Nanobody variants against bacterial 50S ribosomal protein L7/L12

An aspartate on a helix of the target, bacterial 50S ribosomal protein L7/L12, accepts hydrogen bonds from both CDR1 and CDR2 of the starting nanobody. A histidine and serines lie along the same helix, while another helical stretch presents methionine, lysine, leucine and tyrosine. All structures and outcomes here are computed, and none has been measured in the lab.

Target sequence: MLAICIDTIGDKSMTYKLLRNYSSLSLSLIQSRIKNHDTVMEVDILDLDELKKVRALIHDLSSIGTMVTMNDSTGVITLEILNNIITTYEEIAAEREELDALMFDEEE

Starting binder sequence: QLQLVESGGGLVQAGGSMRLSCAASGSIRFYNMGWHRQAPGKQRELVAAILTVGPLYDDSVKGRFTISRDNTKNTVYLQMNSLKVEDTAVYYCARLPPGGEGETYWGQGTQVTVSS

In silico complex, binder last:
Amino acid sequence: MLAICIDTIGDKSMTYKLLRNYSSLSLSLIQSRIKNHDTVMEVDILDLDELKKVRALIHDLSSIGTMVTMNDSTGVITLEILNNIITTYEEIAAEREELDALMFDEEE
Amino acid sequence: QLQLVESGGGLVQAGGSMRLSCAASGSIRFYNMGWHRQAPGKQRELVAAILTVGPLYDDSVKGRFTISRDNTKNTVYLQMNSLKVEDTAVYYCARLPPGGEGETYWGQGTQVTVSS
């Protein structure tokens, strides 16, 4: 599991709007977790679609001055590491989709 | 070196409308873009941004301002309706760094003055 915590909060109102847009947490729960320096989001590090959403969230949060820390069981996950994981998985997913399309293309 | 040039500012009566444009000298396609403003004696504040999730607005302008972009023209717009005297400021276009890393690129600014 990849865990995301808020390290520095920028615009509070916009930060809460963004976090609610990417997660199902209530506003009160988000506020509590930020206050206690707890995890505001956890995603499966093997789920490419969720990792892409996290990358988009981090980019959008940074645009409004809010910075995050990411961790998994091995330690800190930097944005560079996240990008490398996503790129690797995108290459694998694209190859699989190409193979699936070829296998099911029986009629033109 | 990326340059951002704002235009469209000027004097307008309260309740009126104005459209700001921001022309970029290079591609803005994959960047979050924003409009900030700075009123006399105040700090520069984020007014609107085009983020990955879509547009996001400061509460003071929500419902009145609309940010948009045309990536083929490398241009960002700010449509300002129902203008108030409190909207009087220098408006700056910004290209925001990805992931908070790197440099924010600022335009020169365009003055918007709303008279009562």

Numbering runs sequentially along each chain and follows no antibody scheme. The aspartate is target Asp60, and its starting hydrogen-bond partners are binder Asn32, Thr52 and the backbone of Val53. Binder Leu51 and Leu56 cover target Leu18, and CDR3 runs past target His59, Ser62 and Ser63. Each mutant is made from the best design so far, called the incumbent, and is compared with it.

1. Carrying leucine 51 to aspartate and proline 97 to asparagine, the binder is predicted to be greatly impaired in binding relative to the starting design, which remains the incumbent. Leu51 in CDR2 rests against target Leu18 and Asp60, whereas Pro97 in CDR3 only grazes target His59 and Ser62. The mutant cannot be placed reliably on the target. A carboxylate between a hydrophobic side chain and another carboxylate is a likely problem, although the two changes cannot be judged separately.

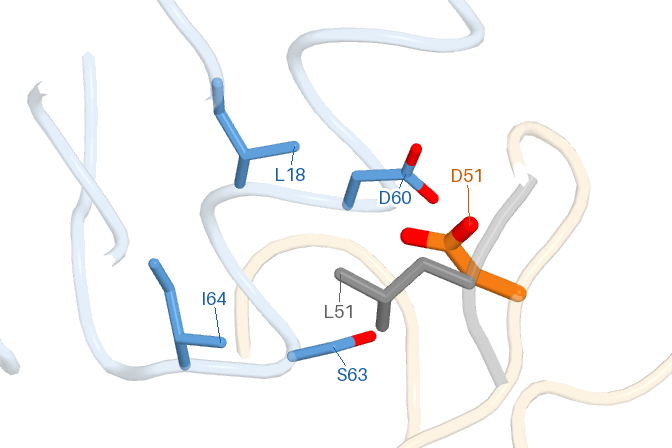
Leucine 51 to aspartate, overlaid on the earlier pose, with the old side chain gray, the new one orange, and target Leu18, Asp60, Ser63 and Ile64 blue. Only one of the repeated predictions is pictured each time, with dashes for its possible hydrogen bonds; only those that persist from model to model count as bonds in the text.

2. Per the model, binding moves upward when threonine 52 is changed to asparagine, and this mutant becomes the incumbent. Thr52 in CDR2 touches target Ala56 and hydrogen-bonds to target Asp60 through both backbone and side chain. Asparagine keeps these interactions, also lies against Asp60, and adds a hydrogen bond to the backbone of Ala56. Its amide reaches farther than the threonine hydroxyl, which may give a closer fit to the helix.

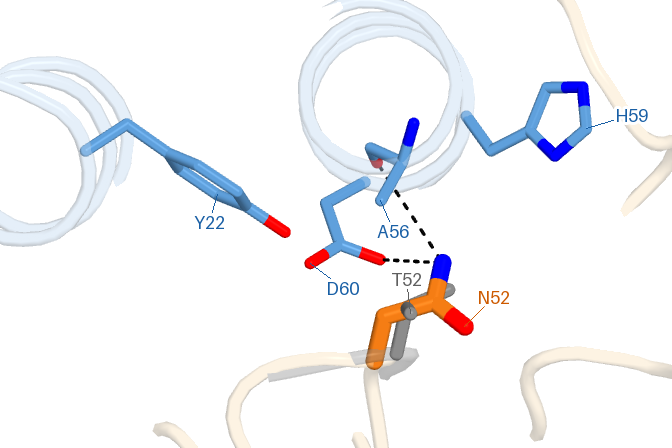
Threonine 52 to asparagine, beside target Tyr22, Ala56, His59 and Asp60.

3. The pair asparagine 52 to proline and tyrosine 57 to threonine is predicted to underperform the incumbent by a wide margin and is dropped. Binder Asn52 hydrogen-bonds to target Ala56 and Asp60, and the backbone of binder Tyr57 to target Lys17. No dependable complex emerges for the mutant. Proline has neither a backbone NH nor a polar side chain to offer Asp60, which could explain the loss, but the change at 57 may contribute.

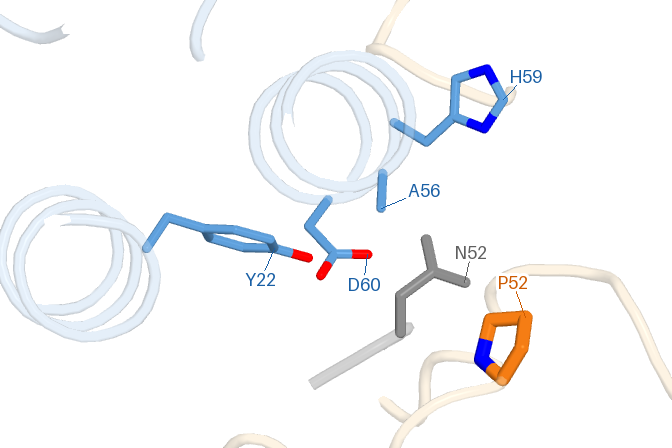
Asparagine 52 to proline, overlaid on the earlier pose, with target Tyr22, Ala56, His59 and Asp60.

4. If asparagine 32 is changed to glutamine, the computed verdict for binding is severe impairment, so asparagine stays. From CDR1, Asn32 hydrogen-bonds to target Asp60 and Ser63, bridging a turn of the helix. Glutamine offers the same amide one methylene farther out, yet the model finds no convincing way to dock it. The bridge seems to depend on side-chain length as well as chemistry.

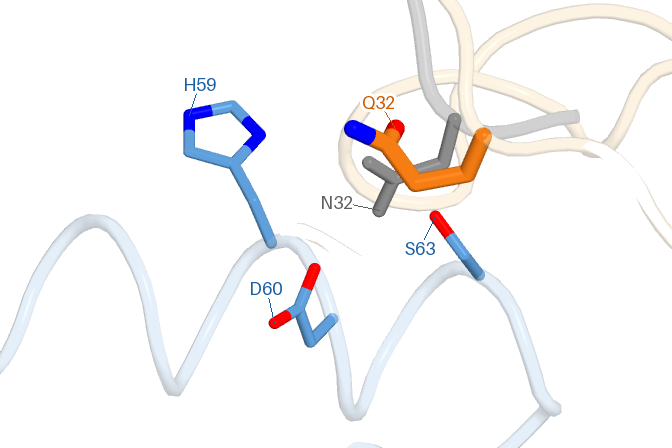
Asparagine 32 to glutamine, near target His59, Asp60 and Ser63.

5. With proline 98 changed to glutamine, the binder is improved in predicted binding and replaces the incumbent. Either residue at this CDR3 position leans on target His59. The difference appears next door, where binder Pro97 now settles against target Ser63 and hydrogen-bonds to it through the backbone. Binder Lys62 also no longer sits close to the like charge of target Lys17. Removing the proline ring may let this version of the loop approach the helix more closely.

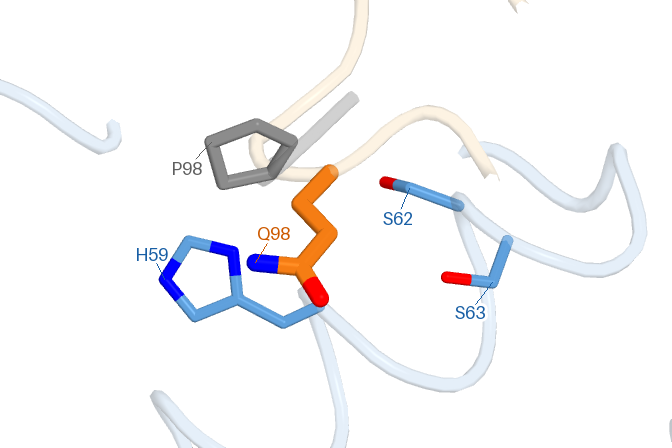
Proline 98 to glutamine, with target His59, Ser62 and Ser63.

6. Modelled binding moves downward from the incumbent after leucine 96 to histidine, and the change is not kept. Leu96 in CDR3 sits against target Ser63, as does the histidine. However, binder Pro97 loses its packing and backbone hydrogen bonds with that serine. The flat, polar ring probably shifts the adjoining part of the loop.

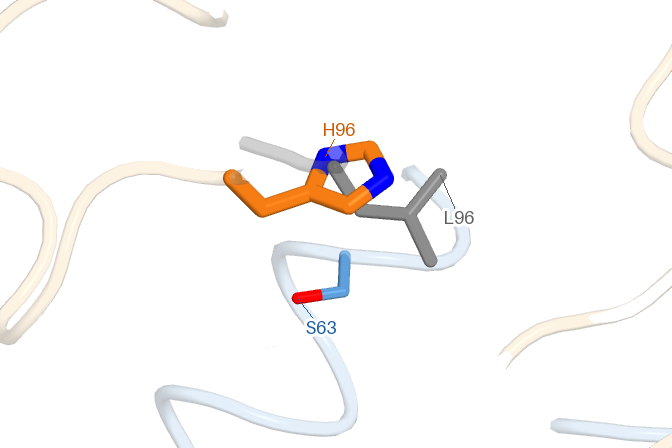
Leucine 96 to histidine, next to target Ser63.

7. The change leucine 96 to isoleucine ranks far below the incumbent in predicted binding and is discarded. Isoleucine still meets target Ser63, but backbone hydrogen bonds from binder Pro97 to target Ser63 and from binder Tyr57 to target Lys17 disappear, and binder Lys62 again approaches that lysine. A hydrogen bond gained between binder Asn52 and the target Ala56 backbone does not compensate. Since the two side chains are isomers, shape is the likely cause, with isoleucine branching closer to the backbone.

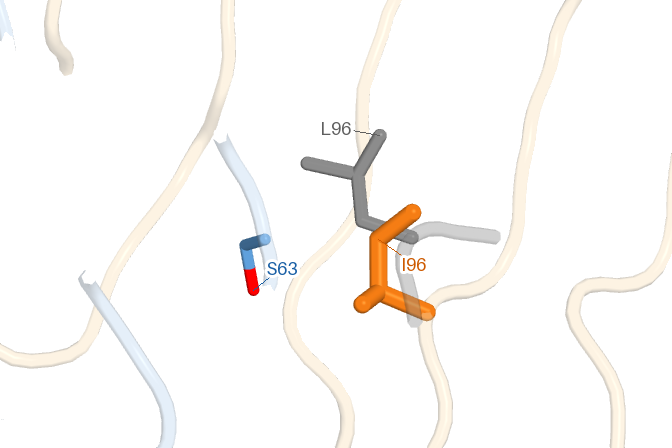
Leucine 96 to isoleucine, next to target Ser63.

8. If leucine 56 becomes lysine, the expected result is a large loss of binding, and the incumbent stands. Leu56 in CDR2 lies across target Met14, Lys17 and Leu18, while the lysine mutant has no trustworthy placement. A positive charge probably suits this spot poorly, because it would be partly buried on nonpolar surface and close to the target's own lysine.

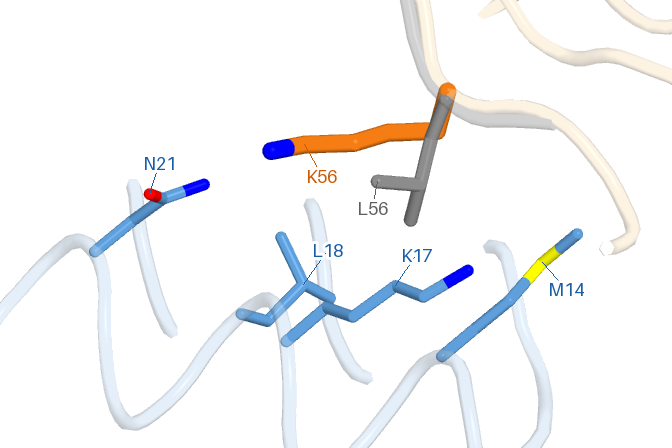
Leucine 56 to lysine, overlaid on the earlier pose, with target Met14, Lys17, Leu18 and Asn21.

9. Carrying asparagine 52 to serine and aspartate 58 to glycine, the binder is about unchanged in predicted binding, and neither change is carried forward. Serine keeps the backbone and side-chain hydrogen bonds to target Asp60 but gives up the packing against it and target Ala56. Glycine removes a negative charge near target Asp11 and only brushes target Met14. Elsewhere, binder Asp59 trades its salt bridge with target Lys17 for a hydrogen bond to target Ser13. Gains and losses may cancel.

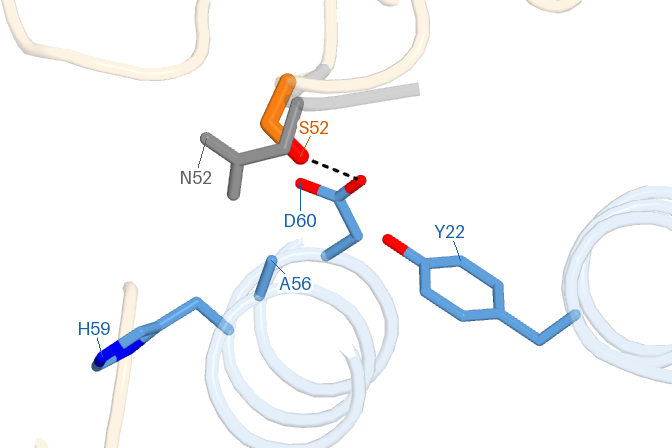
Asparagine 52 to serine, beside target Tyr22, Ala56, His59 and Asp60.

10. Per the model, binding after leucine 96 to glutamine falls steeply, so the incumbent keeps its leucine against target Ser63. The mutant's position on the target is too uncertain for its contacts to be read. A flexible, polar side chain may fail to support CDR3 as leucine does, although the isoleucine result shows that being hydrophobic is not enough.

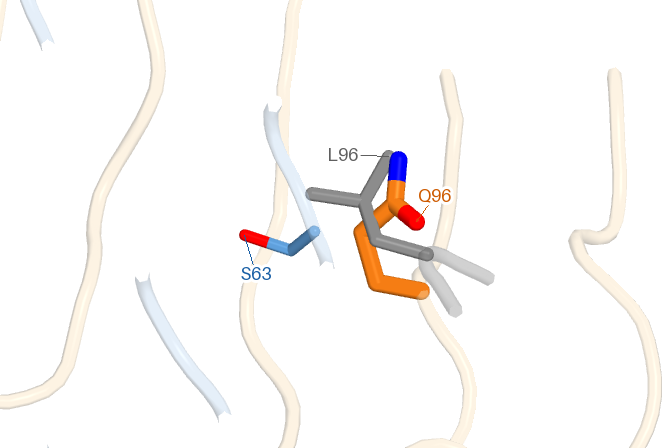
Leucine 96 to glutamine, with target Ser63.

11. The change aspartate 58 to threonine roughly matches the incumbent in computed binding and is not adopted. Asp58 in CDR2 lies near the like charge of target Asp11, whereas threonine is neutral and makes only glancing contact with target Met14. Removing the charge brings no clear benefit, which suggests that the repulsion is weak, perhaps because water screens it.

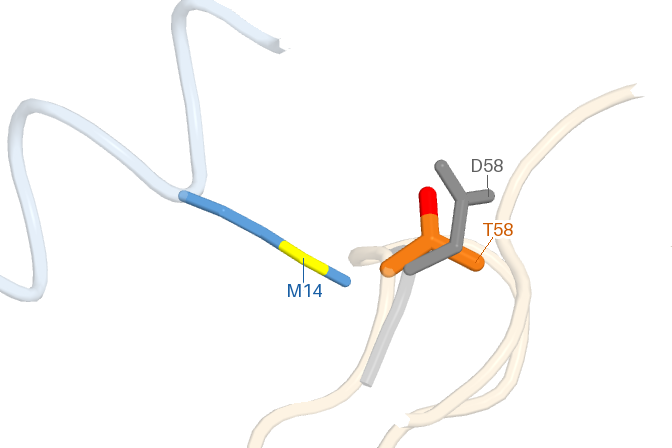
Aspartate 58 to threonine, near target Met14.

12. If glycine 99 is changed to proline, the predicted verdict for binding is improvement, and the mutant takes over as incumbent. Gly99 in CDR3 offers only a backbone hydrogen bond to target His59. The proline ring instead nestles against target Ile58, His59, Ser62 and Leu79. Binder Asn32 and Asn52 also gain contact with that histidine, while binder Gly100 loses its backbone hydrogen bond to target Ser62. Added nonpolar contact and a stiffer loop plausibly outweigh the lost bonds.

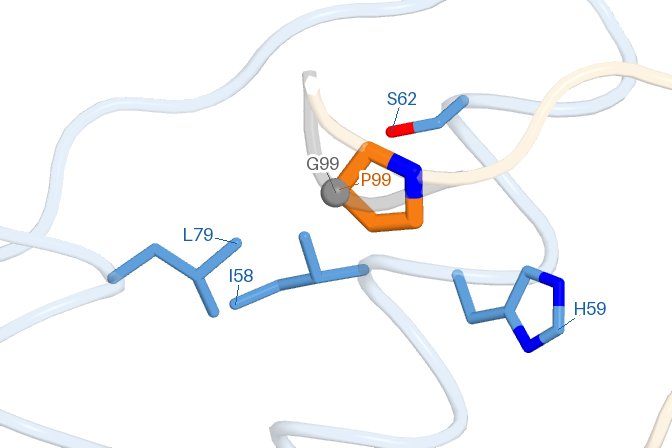
Glycine 99 to proline, among target Ile58, His59, Ser62 and Leu79.

13. With leucine 56 changed to tryptophan, the binder is impaired in modelled binding, and the incumbent is retained. Leucine touches target Met14, Lys17 and Leu18, but tryptophan reaches only Met14. Binder Leu51 also comes away from target Leu18 and Asp60, and binder Tyr57 loses its backbone hydrogen bond to target Lys17. The indole appears too bulky to let CDR2 lie flat.

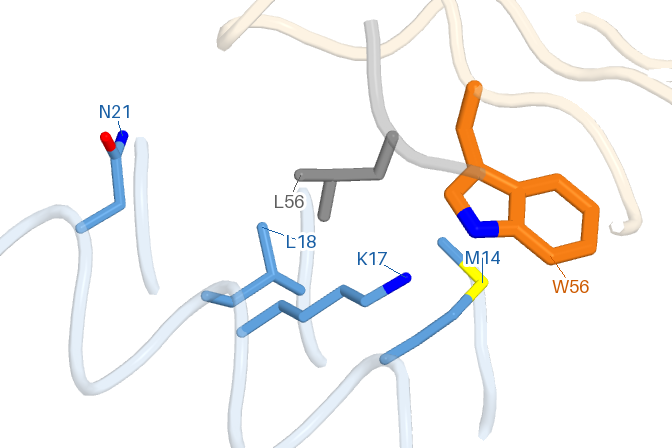
Leucine 56 to tryptophan, with target Met14, Lys17, Leu18 and Asn21.

14. Computed binding moves sharply downward after asparagine 32 to threonine, and the change is rejected. In the incumbent, Asn32 touches target His59 and Ser63 and hydrogen-bonds to target Asp60 and Ser63. With threonine, the model settles on no reliable arrangement. Though polar, this short, branched side chain probably cannot span the same partners.

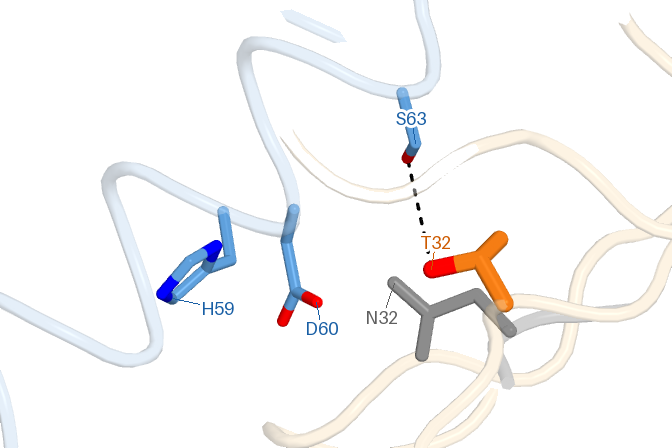
Asparagine 32 to threonine, near target His59, Asp60 and Ser63.

15. The change leucine 51 to arginine is predicted to underperform the incumbent severely and is set aside. Binder Leu51 fills space by target Leu18 and Asp60. Arginine could in principle pair with the aspartate, but no credible complex is obtained. Together with the earlier aspartate mutant, this suggests a position that needs nonpolar bulk and takes either charge poorly.

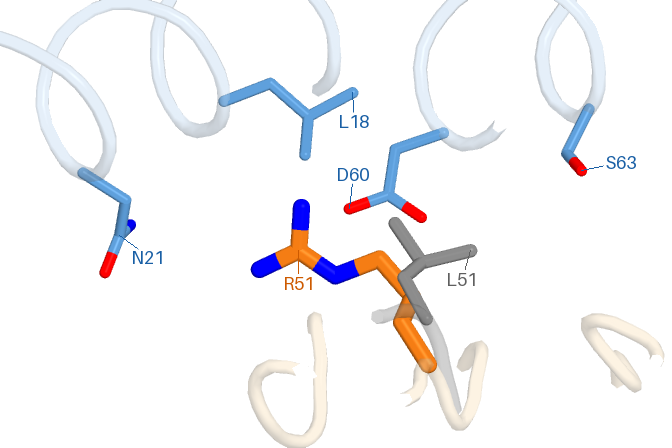
Leucine 51 to arginine, overlaid on the earlier pose, with target Leu18, Asn21, Asp60 and Ser63.

16. If glutamine 98 is returned to proline, the modelled verdict for binding is little or no change, and the incumbent keeps glutamine. Contact with target His59 gives way to a backbone hydrogen bond to target Ser62, and binder Pro97 switches a backbone hydrogen bond from target Ser63 to Ser62. Glutamine's earlier advantage thus seems to depend on the rest of the loop, fading once position 99 is proline.

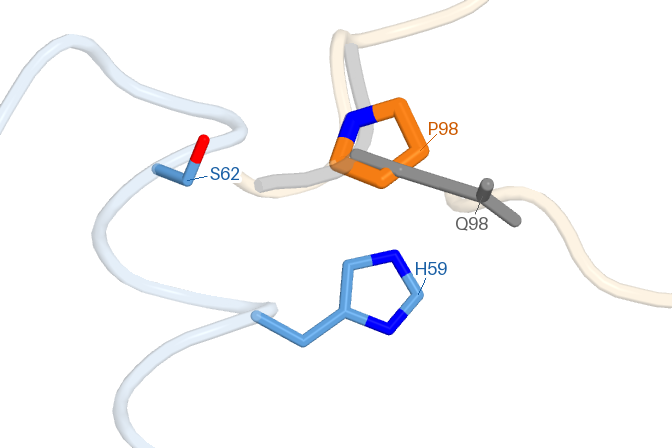
Glutamine 98 to proline, beside target His59 and Ser62.

17. Carrying asparagine 32 to leucine, the binder is expected to bind far less well than the incumbent, which stays in place. The mutant cannot be docked with any certainty. Leucine resembles asparagine in size and branching, but its side chain cannot hydrogen-bond to target Asp60 or Ser63. Taken with glutamine and threonine, this points to a need for an amide at just this reach.

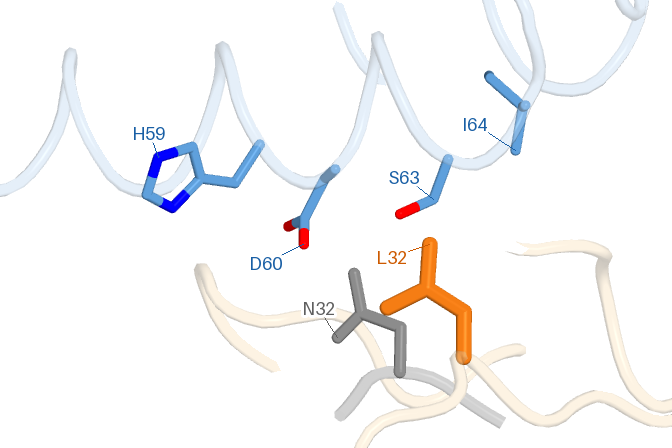
Asparagine 32 to leucine, near target His59, Asp60, Ser63 and Ile64.

18. Per the model, binding declines after leucine 96 to threonine, and leucine is kept. Where leucine simply rests on target Ser63, threonine touches target His59, Ser62 and Ser63, hydrogen-bonding to Ser63 and, through its backbone, to His59. In exchange, binder Asn32 loses its packing on Ser63, and binder Pro97 and Tyr57 lose backbone hydrogen bonds to the target. The richer local contacts apparently come with a shifted pose that fits less well overall.

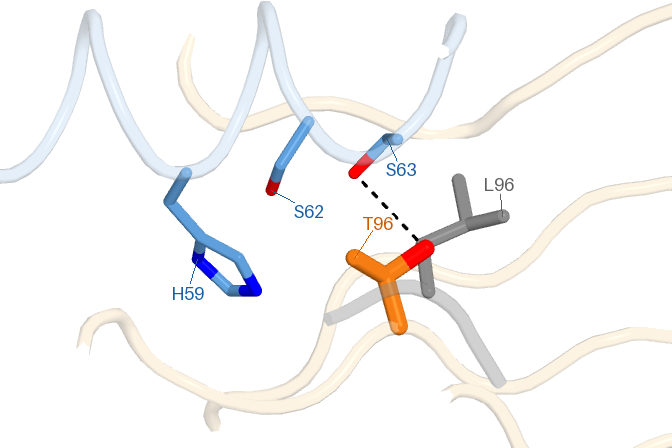
Leucine 96 to threonine, with the old binder overlaid on the new pose, beside target His59, Ser62 and Ser63.

19. The pair leucine 51 to phenylalanine and glutamine 98 to threonine outperforms the incumbent in predicted binding, and both changes are kept. Phenylalanine preserves the contacts with target Leu18 and Asp60 and extends to target Ile64, while threonine lies against target His59 as glutamine does. Some contacts lapse, including binder Leu56 with target Met14 and binder Asn32 with target His59. The aromatic ring may fill the nonpolar space better, but neither change is tested alone, so neither can take the credit.

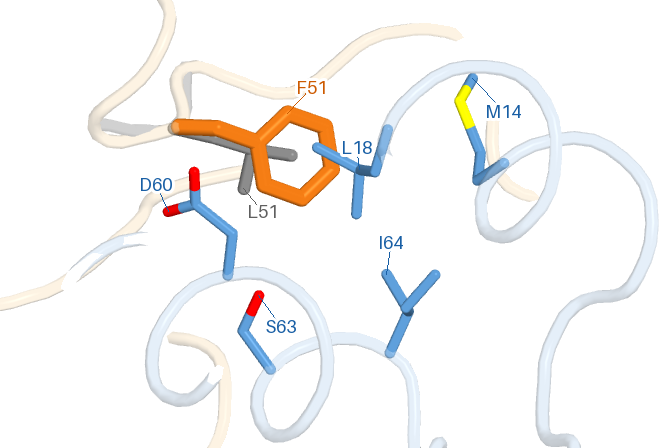
Leucine 51 to phenylalanine, among target Met14, Leu18, Asp60, Ser63 and Ile64.

Mutant 19 is the best design overall, with a confidently modelled interface and predicted binding far above that of the start. Its net changes are leucine 51 to phenylalanine, threonine 52 to asparagine, proline 98 to threonine and glycine 99 to proline.

Final binder sequence: QLQLVESGGGLVQAGGSMRLSCAASGSIRFYNMGWHRQAPGKQRELVAAIFNVGPLYDDSVKGRFTISRDNTKNTVYLQMNSLKVEDTAVYYCARLPTPGEGETYWGQGTQVTVSS

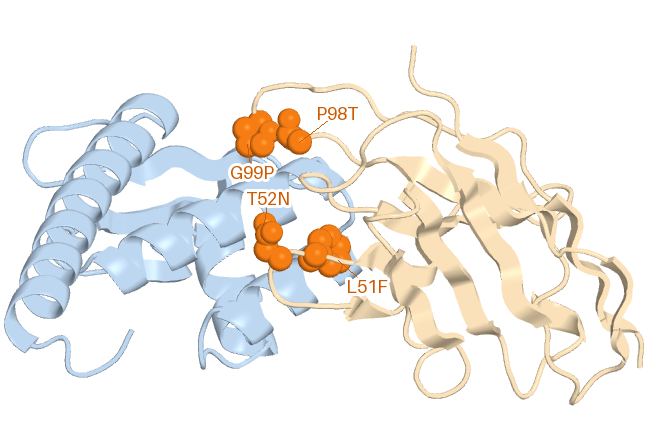
The whole final complex, with the target pale blue, the binder pale orange and the side chains that differ from the start as orange spheres.

Against this target, the predictions favor short polar side chains around Asp60, with well-fitted nonpolar groups on either side. Binder position 32 calls for asparagine to bridge target Asp60 and Ser63. Position 52 does best with a residue that hydrogen-bonds to Asp60 through both backbone and side chain: asparagine ranks above threonine, and serine is tolerated in the one pairing tried. Over target Leu18, the preference is for leucine or phenylalanine at binder position 51 and leucine at 56.

In CDR3, the predictions favor leucine at 96, against target Ser63, and proline at 99, against target His59, Ser62 and Leu79. Binder position 58 is more forgiving, as is 98 once 99 is proline. They weigh against charge at 51, lysine or a bulky ring at 56, probably proline at 52, and even close chemical relatives in place of binder Asn32 or Leu96.